The surface this binder covered on integration host factor subunit beta, from Fibrobacterota, is built from helices, short stretches of strand and the loops beside them. It mixes isoleucine, leucine and phenylalanine side chains with charged ones, including arginines and glutamates.

The target sequence: MAVNTGNITKKEIVEEIASRTGLTQVDTKVIIECFLDSVARALADGNNIEIRGFGRFKVRHRKARTARNPRTGEPVSVEAGVKPIFEASRELKKFLNELAVQQGVILEPIEEDG

The starting design, a 78-residue minibinder: SEINKLLDSGQSKSEFIRLLRKLIRIAERRGNERAASILRRLLKAVKNAPEDDSELYILVFVIAFTLYRIIENEEDDQ

Predicted complex (target, then binder):
Amino acid sequence: MAVNTGNITKKEIVEEIASRTGLTQVDTKVIIECFLDSVARALADGNNIEIRGFGRFKVRHRKARTARNPRTGEPVSVEAGVKPIFEASRELKKFLNELAVQQGVILEPIEEDG
Amino acid sequence: SEINKLLDSGQSKSEFIRLLRKLIRIAERRGNERAASILRRLLKAVKNAPEDDSELYILVFVIAFTLYRIIENEEDDQ
Repeated sequence: MAVNTGNITKKEIVEEIASRTGLTQVDTKVIIECFLDSVARALADGNNIEIRGFGRFKVRHRKARTARNPRTGEPVSVEAGVKPIFEASRELKKFLNELAVQQGVILEPIEEDG
Repeated sequence: SEINKLLDSGQSKSEFIRLLRKLIRIAERRGNERAASILRRLLKAVKNAPEDDSELYILVFVIAFTLYRIIENEEDDQ
């Protein structure tokens, strides 16, 4: 039996959420798109978004620095930048590990109390 | 803010019901009938859900958070 490990699209997520919540697909799509925009705008403003039981969206800042052009060896300025990241909660990690054990992907749950 | 309070308490069915009722009243006061309709459908979904349907409660939180931001931004447009 082939296992499909392809990407899940926004459209597929919208269909699943609409089915589970009783919302229309149109309303669900608008909400999901607005949520993603809200995350992007909050991160641009320097805020974090924490969703309890799920995780935290945040940015990591990189300082401006001087590097070398790997082709020529000459100095080049690298501008300061931002990197958006997601940090899963302990609850989400436990959930994913428990589901993976249930489905036979891994044999034992990962302990988080370390 | 009120959303932060709901984040802290938003793991129980009863707290989500309270949140959704509050947001419905806010949406109605601001004349946003589309948001109110969506929130009422979410309220029905939460009321019919088992206590342990954690995936549903995360989805409800995300949707409620998003609608709260939309409703809040409408006031700022005035």

Every effect reported here rests on a computed assessment of a predicted interface, so neither structures nor outcomes were measured. Each variant was made from the best design so far, beginning with a starting design that could not be placed on the target with confidence.

## Variant 1: G10A

Versus the starting design, G10A was predicted to be a far stronger binder, and it was kept. The binder now settled into a defined position, with its loop residue Ala10 just grazing the target's Arg52. So slight a contact hardly explains the gain. Alanine allows fewer backbone shapes than glycine, so it may have steadied the loop.

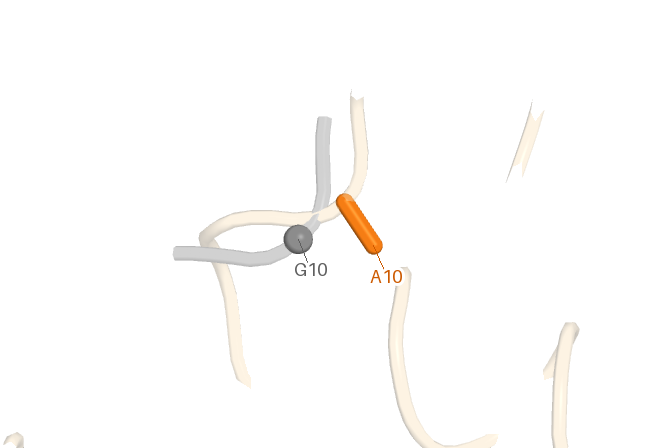
G10A, with the old side chain in gray and the new in orange; target residues, blue in close-ups, are too distant to be drawn here. Dashes in these pictures mark polar contacts in a single prediction; some don't hold up in repeat predictions, and the text doesn't count them.

## Variant 2: S54Y + F61M

Predicted affinity was higher with S54Y + F61M, and both mutations were carried forward. In the binder's fourth helix, Ser54 had lacked a steady partner. Tyr54 hydrogen-bonded to the backbone of the target's Gly53 and lay against target residues Gly53, Glu91, Leu92 and Phe95. Binder Met61 only brushed the target's Ile51 and Arg52, whereas Phe61 had rested on Ile51, and binder Asp8 lost a backbone hydrogen bond to Arg52.

Tyrosine, with a ring for nonpolar neighbors and a hydroxyl for the backbone, looks the likelier contributor, though this pair cannot establish that.

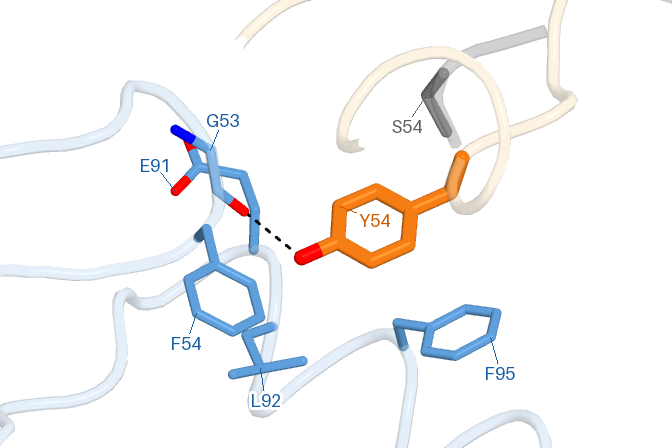
S54Y with target residues Gly53, Phe54, Glu91, Leu92 and Phe95.

## Variant 3: I38E + R69L

With I38E + R69L, modelled affinity fell sharply, and the pair was discarded. Ile38, in the binder's third helix, had nestled against the target's Leu23, Asp27 and Ile31, while binder Arg69 had hydrogen-bonded to target Ser38. Afterward, no reliable placement emerged. A glutamate would plausibly be unwelcome between two hydrophobic side chains and an aspartate, but either mutation could have contributed.

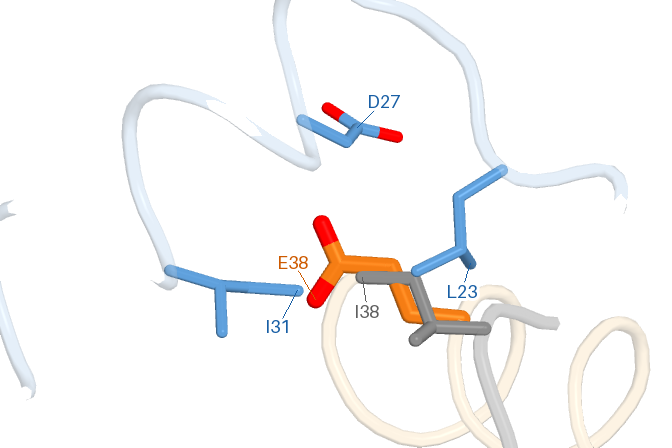
I38E with the target's Leu23, Asp27 and Ile31.

## Variant 4: Y54R + I63Y

Against the best design so far, Y54R + I63Y was computed to be a much weaker binder and was dropped. The complex again became uncertain. The binder had given up both the ring lying on target Leu92 and Phe95 and the isoleucine lying on target Ile31. Added charge at the first site or added bulk at the second could be responsible.

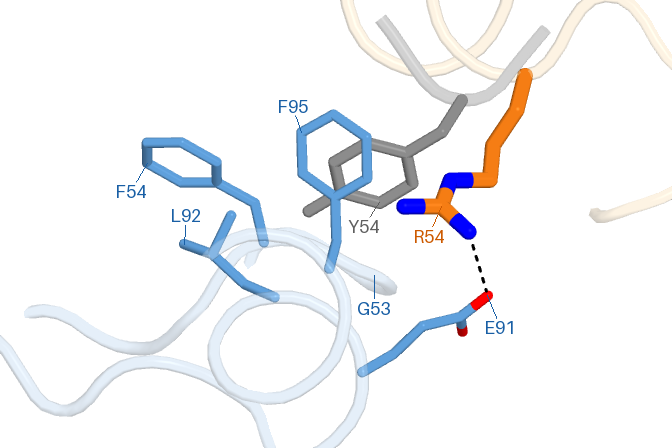
Y54R with the target's Gly53, Phe54, Glu91, Leu92 and Phe95.

## Variant 5: I38L + E55Y

Expected affinity was far lower for I38L + E55Y, so neither mutation was kept. Binder Leu38 still met the target's Leu23 and Asp27 but no longer reached Ile31. Binder Glu55 had leaned on target Phe95, whereas Tyr55 lay against target Arg20. Two contacts with hydrophobic residues had gone, and isoleucine's particular branching may matter at position 38, although its effect was not isolated.

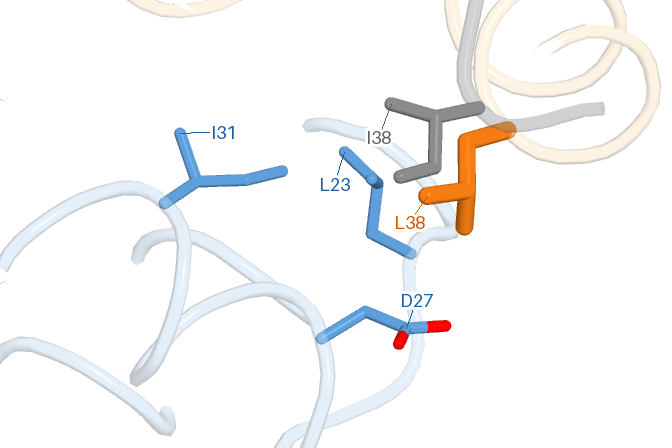
I38L beside target residues Leu23, Asp27 and Ile31.

## Variant 6: Q11K + Y54P

For Q11K + Y54P, predicted affinity dropped steeply, and the variant was set aside. Binder Gln11 had hydrogen-bonded to target Arg52; Lys11 instead put a positive charge against it. Binder Pro54 held none of the tyrosine's contacts, and proline can also distort a helix.

Nearby, binder Asp53 lost its salt bridge to target Arg20, and binder Glu55 and Ile58 came away from target Phe95 and Phe54, respectively. A new contact between binder Leu42 and target Leu23 did not compensate.

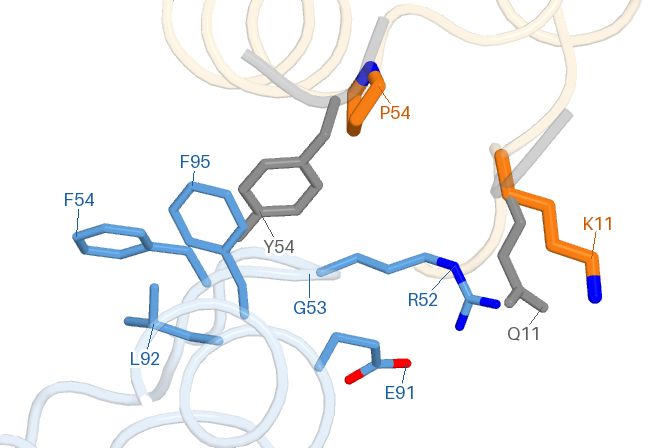
Y54P and Q11K with the target's Arg52, Gly53, Phe54, Glu91, Leu92 and Phe95.

## Variant 7: S9Y + R69L

S9Y + R69L was predicted to bind far more weakly than the best design so far and was not adopted. Binder Ser9 had skimmed target Arg52, but Tyr9 found no lasting partner. Binder Leu69, whose side chain cannot hydrogen-bond, only grazed target Ser38, while binder Leu42 again picked up target Leu23. Both variants containing R69L had fared badly, which casts suspicion on it without isolating it.

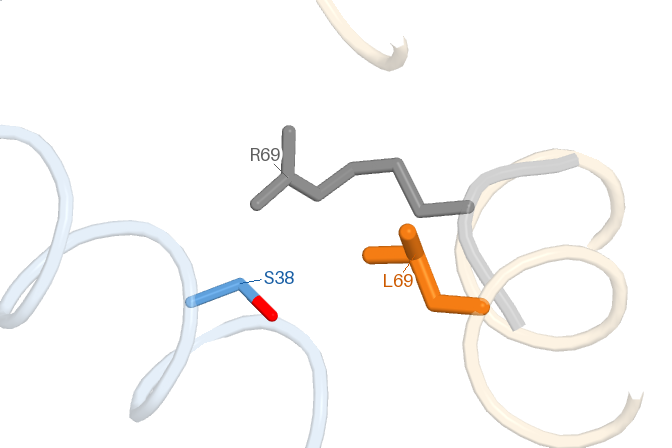
R69L with the target's Ser38.

## Variant 8: R34E

Computed affinity was similar with R34E, and the best design so far stood. Binder Arg34 had formed a salt bridge with target Asp27, whereas Glu34 made no stable contact. Binder Glu55 meanwhile settled against target Arg20, near the like-charged target Glu16. The lost bridge apparently added little, as is common for charge pairs that compete with water.

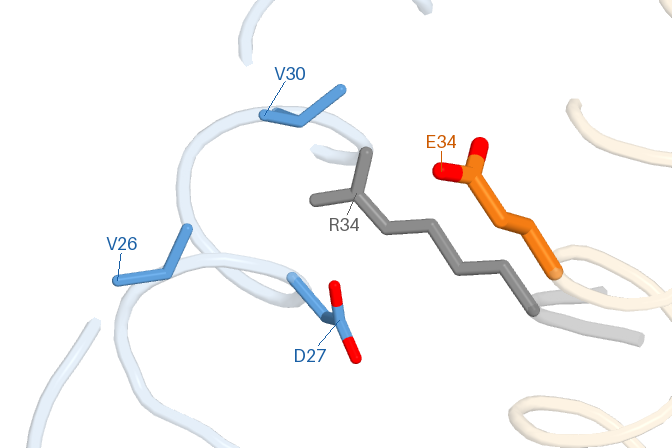
R34E with the target's Val26, Asp27 and Val30.

## Variant 9: L7Q

With L7Q, modelled affinity fell a long way, and leucine stayed. In the binder's first helix, Leu7 had scarcely reached target Arg52. Gln7 pressed against it and hydrogen-bonded to the target backbone at Glu50 and Arg52. Binder Asp8 gained a salt bridge to Arg52, binder Gln11 lost its packing there, and binder Leu42 met target Leu23.

These mostly added contacts do not explain the loss. Perhaps leucine supported the binder's own fold.

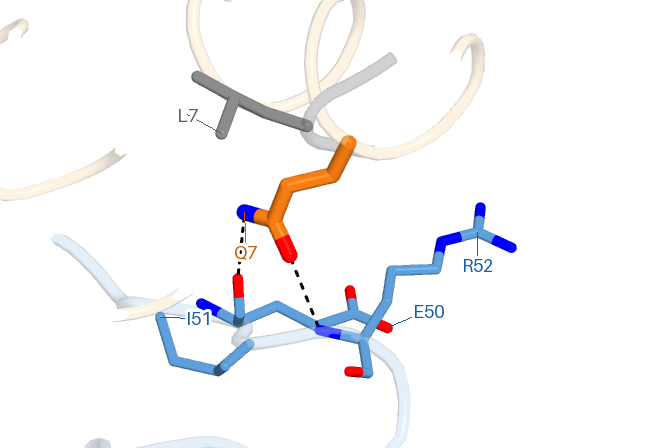
L7Q with the target's Glu50, Ile51 and Arg52.

## Variant 10: I58V + L59I

I58V + L59I was predicted to be the stronger binder and became the best design so far. In the fourth helix, Val58 kept Ile58's contact with target Phe54 but let go of target Gly53. Binder Ile59 sat on target Ile17, as leucine had. Elsewhere, binder Arg69 lost its hydrogen bond to target Ser38, and binder Glu55 approached target Glu16.

Nothing here obviously accounts for the gain, though the reshaped side chains may have fitted more comfortably. The Ser38 hydrogen bond, at least, seemed dispensable.

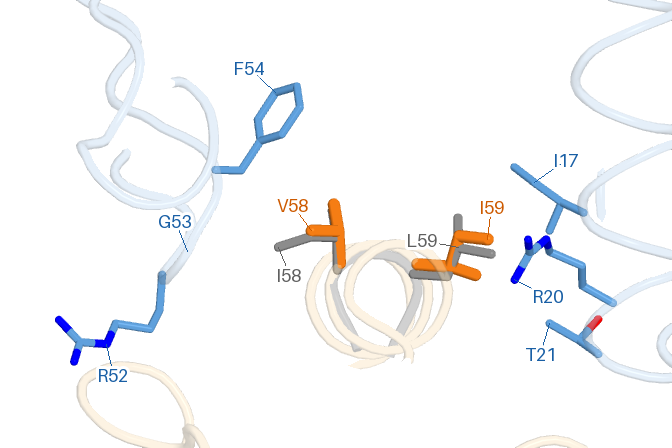
L59I and I58V with the target's Ile17, Arg20, Thr21, Arg52, Gly53 and Phe54.

## Variant 11: R41Y + D53G

Expected affinity was lower for R41Y + D53G, which was discarded. Binder Arg41 had lain on target Leu23 and hydrogen-bonded to the backbone of target Gly22; Tyr41 touched both without that bond. Replacing binder Asp53 with glycine removed the salt bridge to target Arg20. Either polar loss could have mattered, even though binder Glu55 no longer sat close to target Glu16.

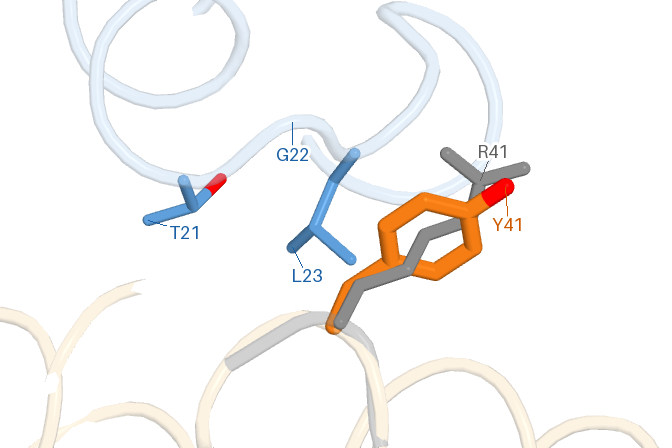
R41Y with the target's Thr21, Gly22 and Leu23.

## Variant 12: Q11K + V62I

For Q11K + V62I, predicted affinity stayed about level, and neither was retained. Binder Gln11 by now only brushed the target's Arg52 and Glu91, and Lys11 brought a like charge near Arg52. Binder Ile62 rested on target Phe35 just as valine had. Lysine's apparent harmlessness here suggests that proline was the main problem in Q11K + Y54P.

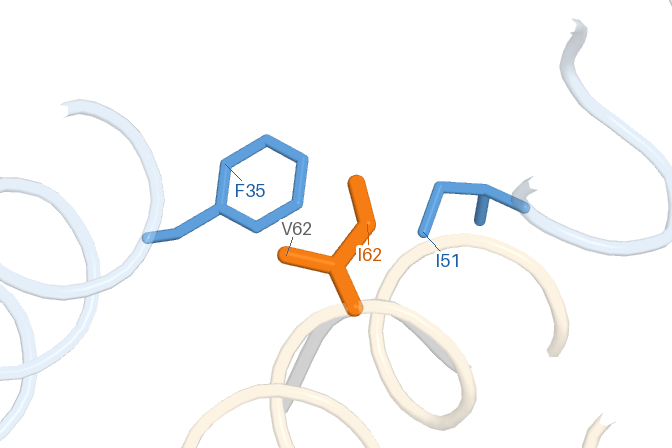
V62I with the target's Phe35 and Ile51.

## Variant 13: D8R + Q11K

D8R + Q11K was modelled as about an equally good binder, leaving the best design so far unchanged. Binder Arg8, like Asp8, made only glancing contact with target Arg52, while binder Lys11 lay against that arginine. The extra positive charge had little apparent cost, possibly because these flexible side chains could keep their tips in water.

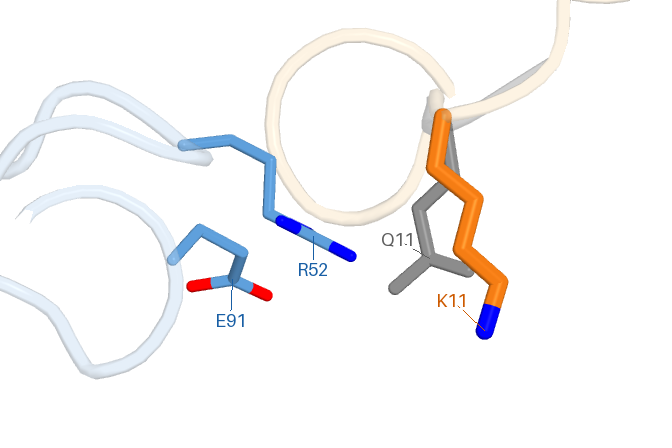
Q11K with the target's Arg52 and Glu91.

## Variant 14: Y54R

Computed affinity was lower with Y54R alone, so tyrosine stayed. Binder Arg54 kept neither the hydrogen bond to the target's Gly53 backbone nor the packing against target Glu91, Leu92 and Phe95, although binder Leu42 gained target Leu23. This single change supports the value of tyrosine here. The loss was smaller than with Y54R + I63Y, but that variant had a different parent, so the gap cannot be assigned to I63Y alone.

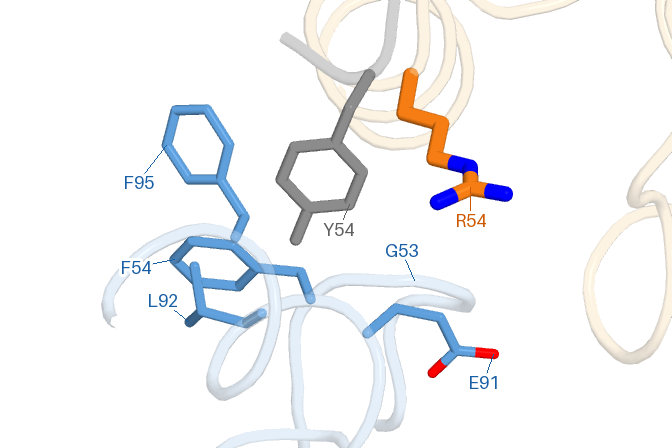
Y54R shown with target residues Gly53, Phe54, Glu91, Leu92 and Phe95.

## Variant 15: D8R + R41K

With D8R + R41K, expected affinity held roughly steady, and the pair was not kept. Binder Arg8 again just skimmed target Arg52. Binder Lys41 stayed on target Leu23 but lacked arginine's hydrogen bond to target Gly22. That bond therefore looked optional, hinting that R41Y + D53G had suffered from the tyrosine itself or from the change at position 53.

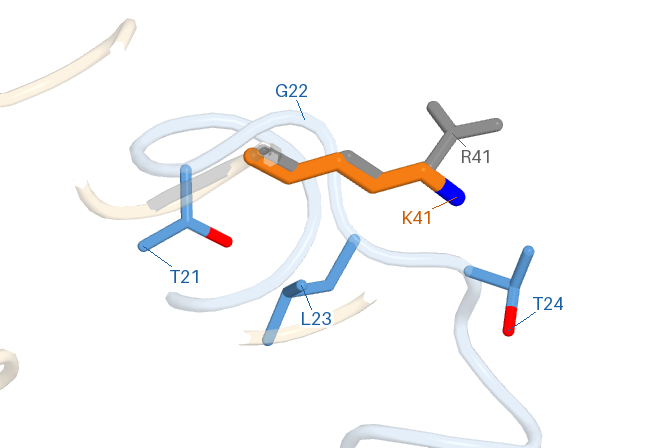
R41K with the target's Thr21, Gly22, Leu23 and Thr24.

## Variant 16: D8R + V62I

D8R + V62I was predicted to bind about as well as the best design so far and was not adopted. Binder position 8 still grazed target Arg52, and position 62 still sat on target Phe35. The first seemed indifferent to charge reversal, and the second seemed to have room for another carbon.

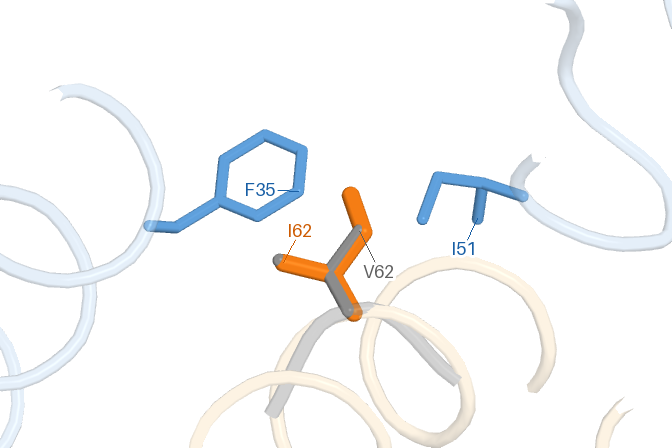
V62I beside target residues Phe35 and Ile51.

## The resulting design

The best design overall was variant 10, carrying G10A + S54Y + I58V + L59I + F61M. It had a confidently modelled interface and was predicted to bind far better than the start.

Its sequence: SEINKLLDSAQSKSEFIRLLRKLIRIAERRGNERAASILRRLLKAVKNAPEDDYELYVIVMVIAFTLYRIIENEEDDQ

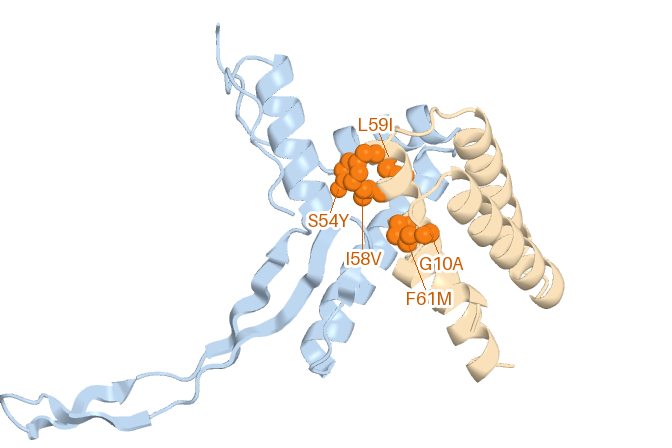
The final complex, with the target in pale blue, the binder in pale orange and side chains that differ from the start as orange spheres.

## What this target wants

The predictions favored a largely nonpolar face on the binder's fourth helix. There, Val58 met target Phe54, Ile59 met target Ile17, and Met61 met target Ile51 and Arg52. Binder Val62, Ile63, Phe65, Thr66 and Ile70 together covered the target's Ile31, Cys34, Phe35, Ile49 and Ile51. The clearest individual preferences were tyrosine at binder position 54, combining ring packing with a hydrogen bond to the target backbone, and alanine over glycine at position 10.

In the third helix, the predictions favored keeping Ile38 against target Leu23 and Ile31, with arginine or lysine at position 41; binder Leu42 and Ala45 covered target Thr21. The acidic binder residues Asp53 and Glu55 paired with target Arg20 and seemed worth keeping, though neither was changed alone. Charge was more negotiable at binder positions 8, 11 and 34.

The predictions argued against glutamine at binder position 7 and arginine at 54. On the evidence of paired mutations only, they also disfavored proline at 54, tyrosine at 63, leucine at 69 and replacing Ile38. Preserving the hydrophobic fit appeared a better guide than adding polar contacts.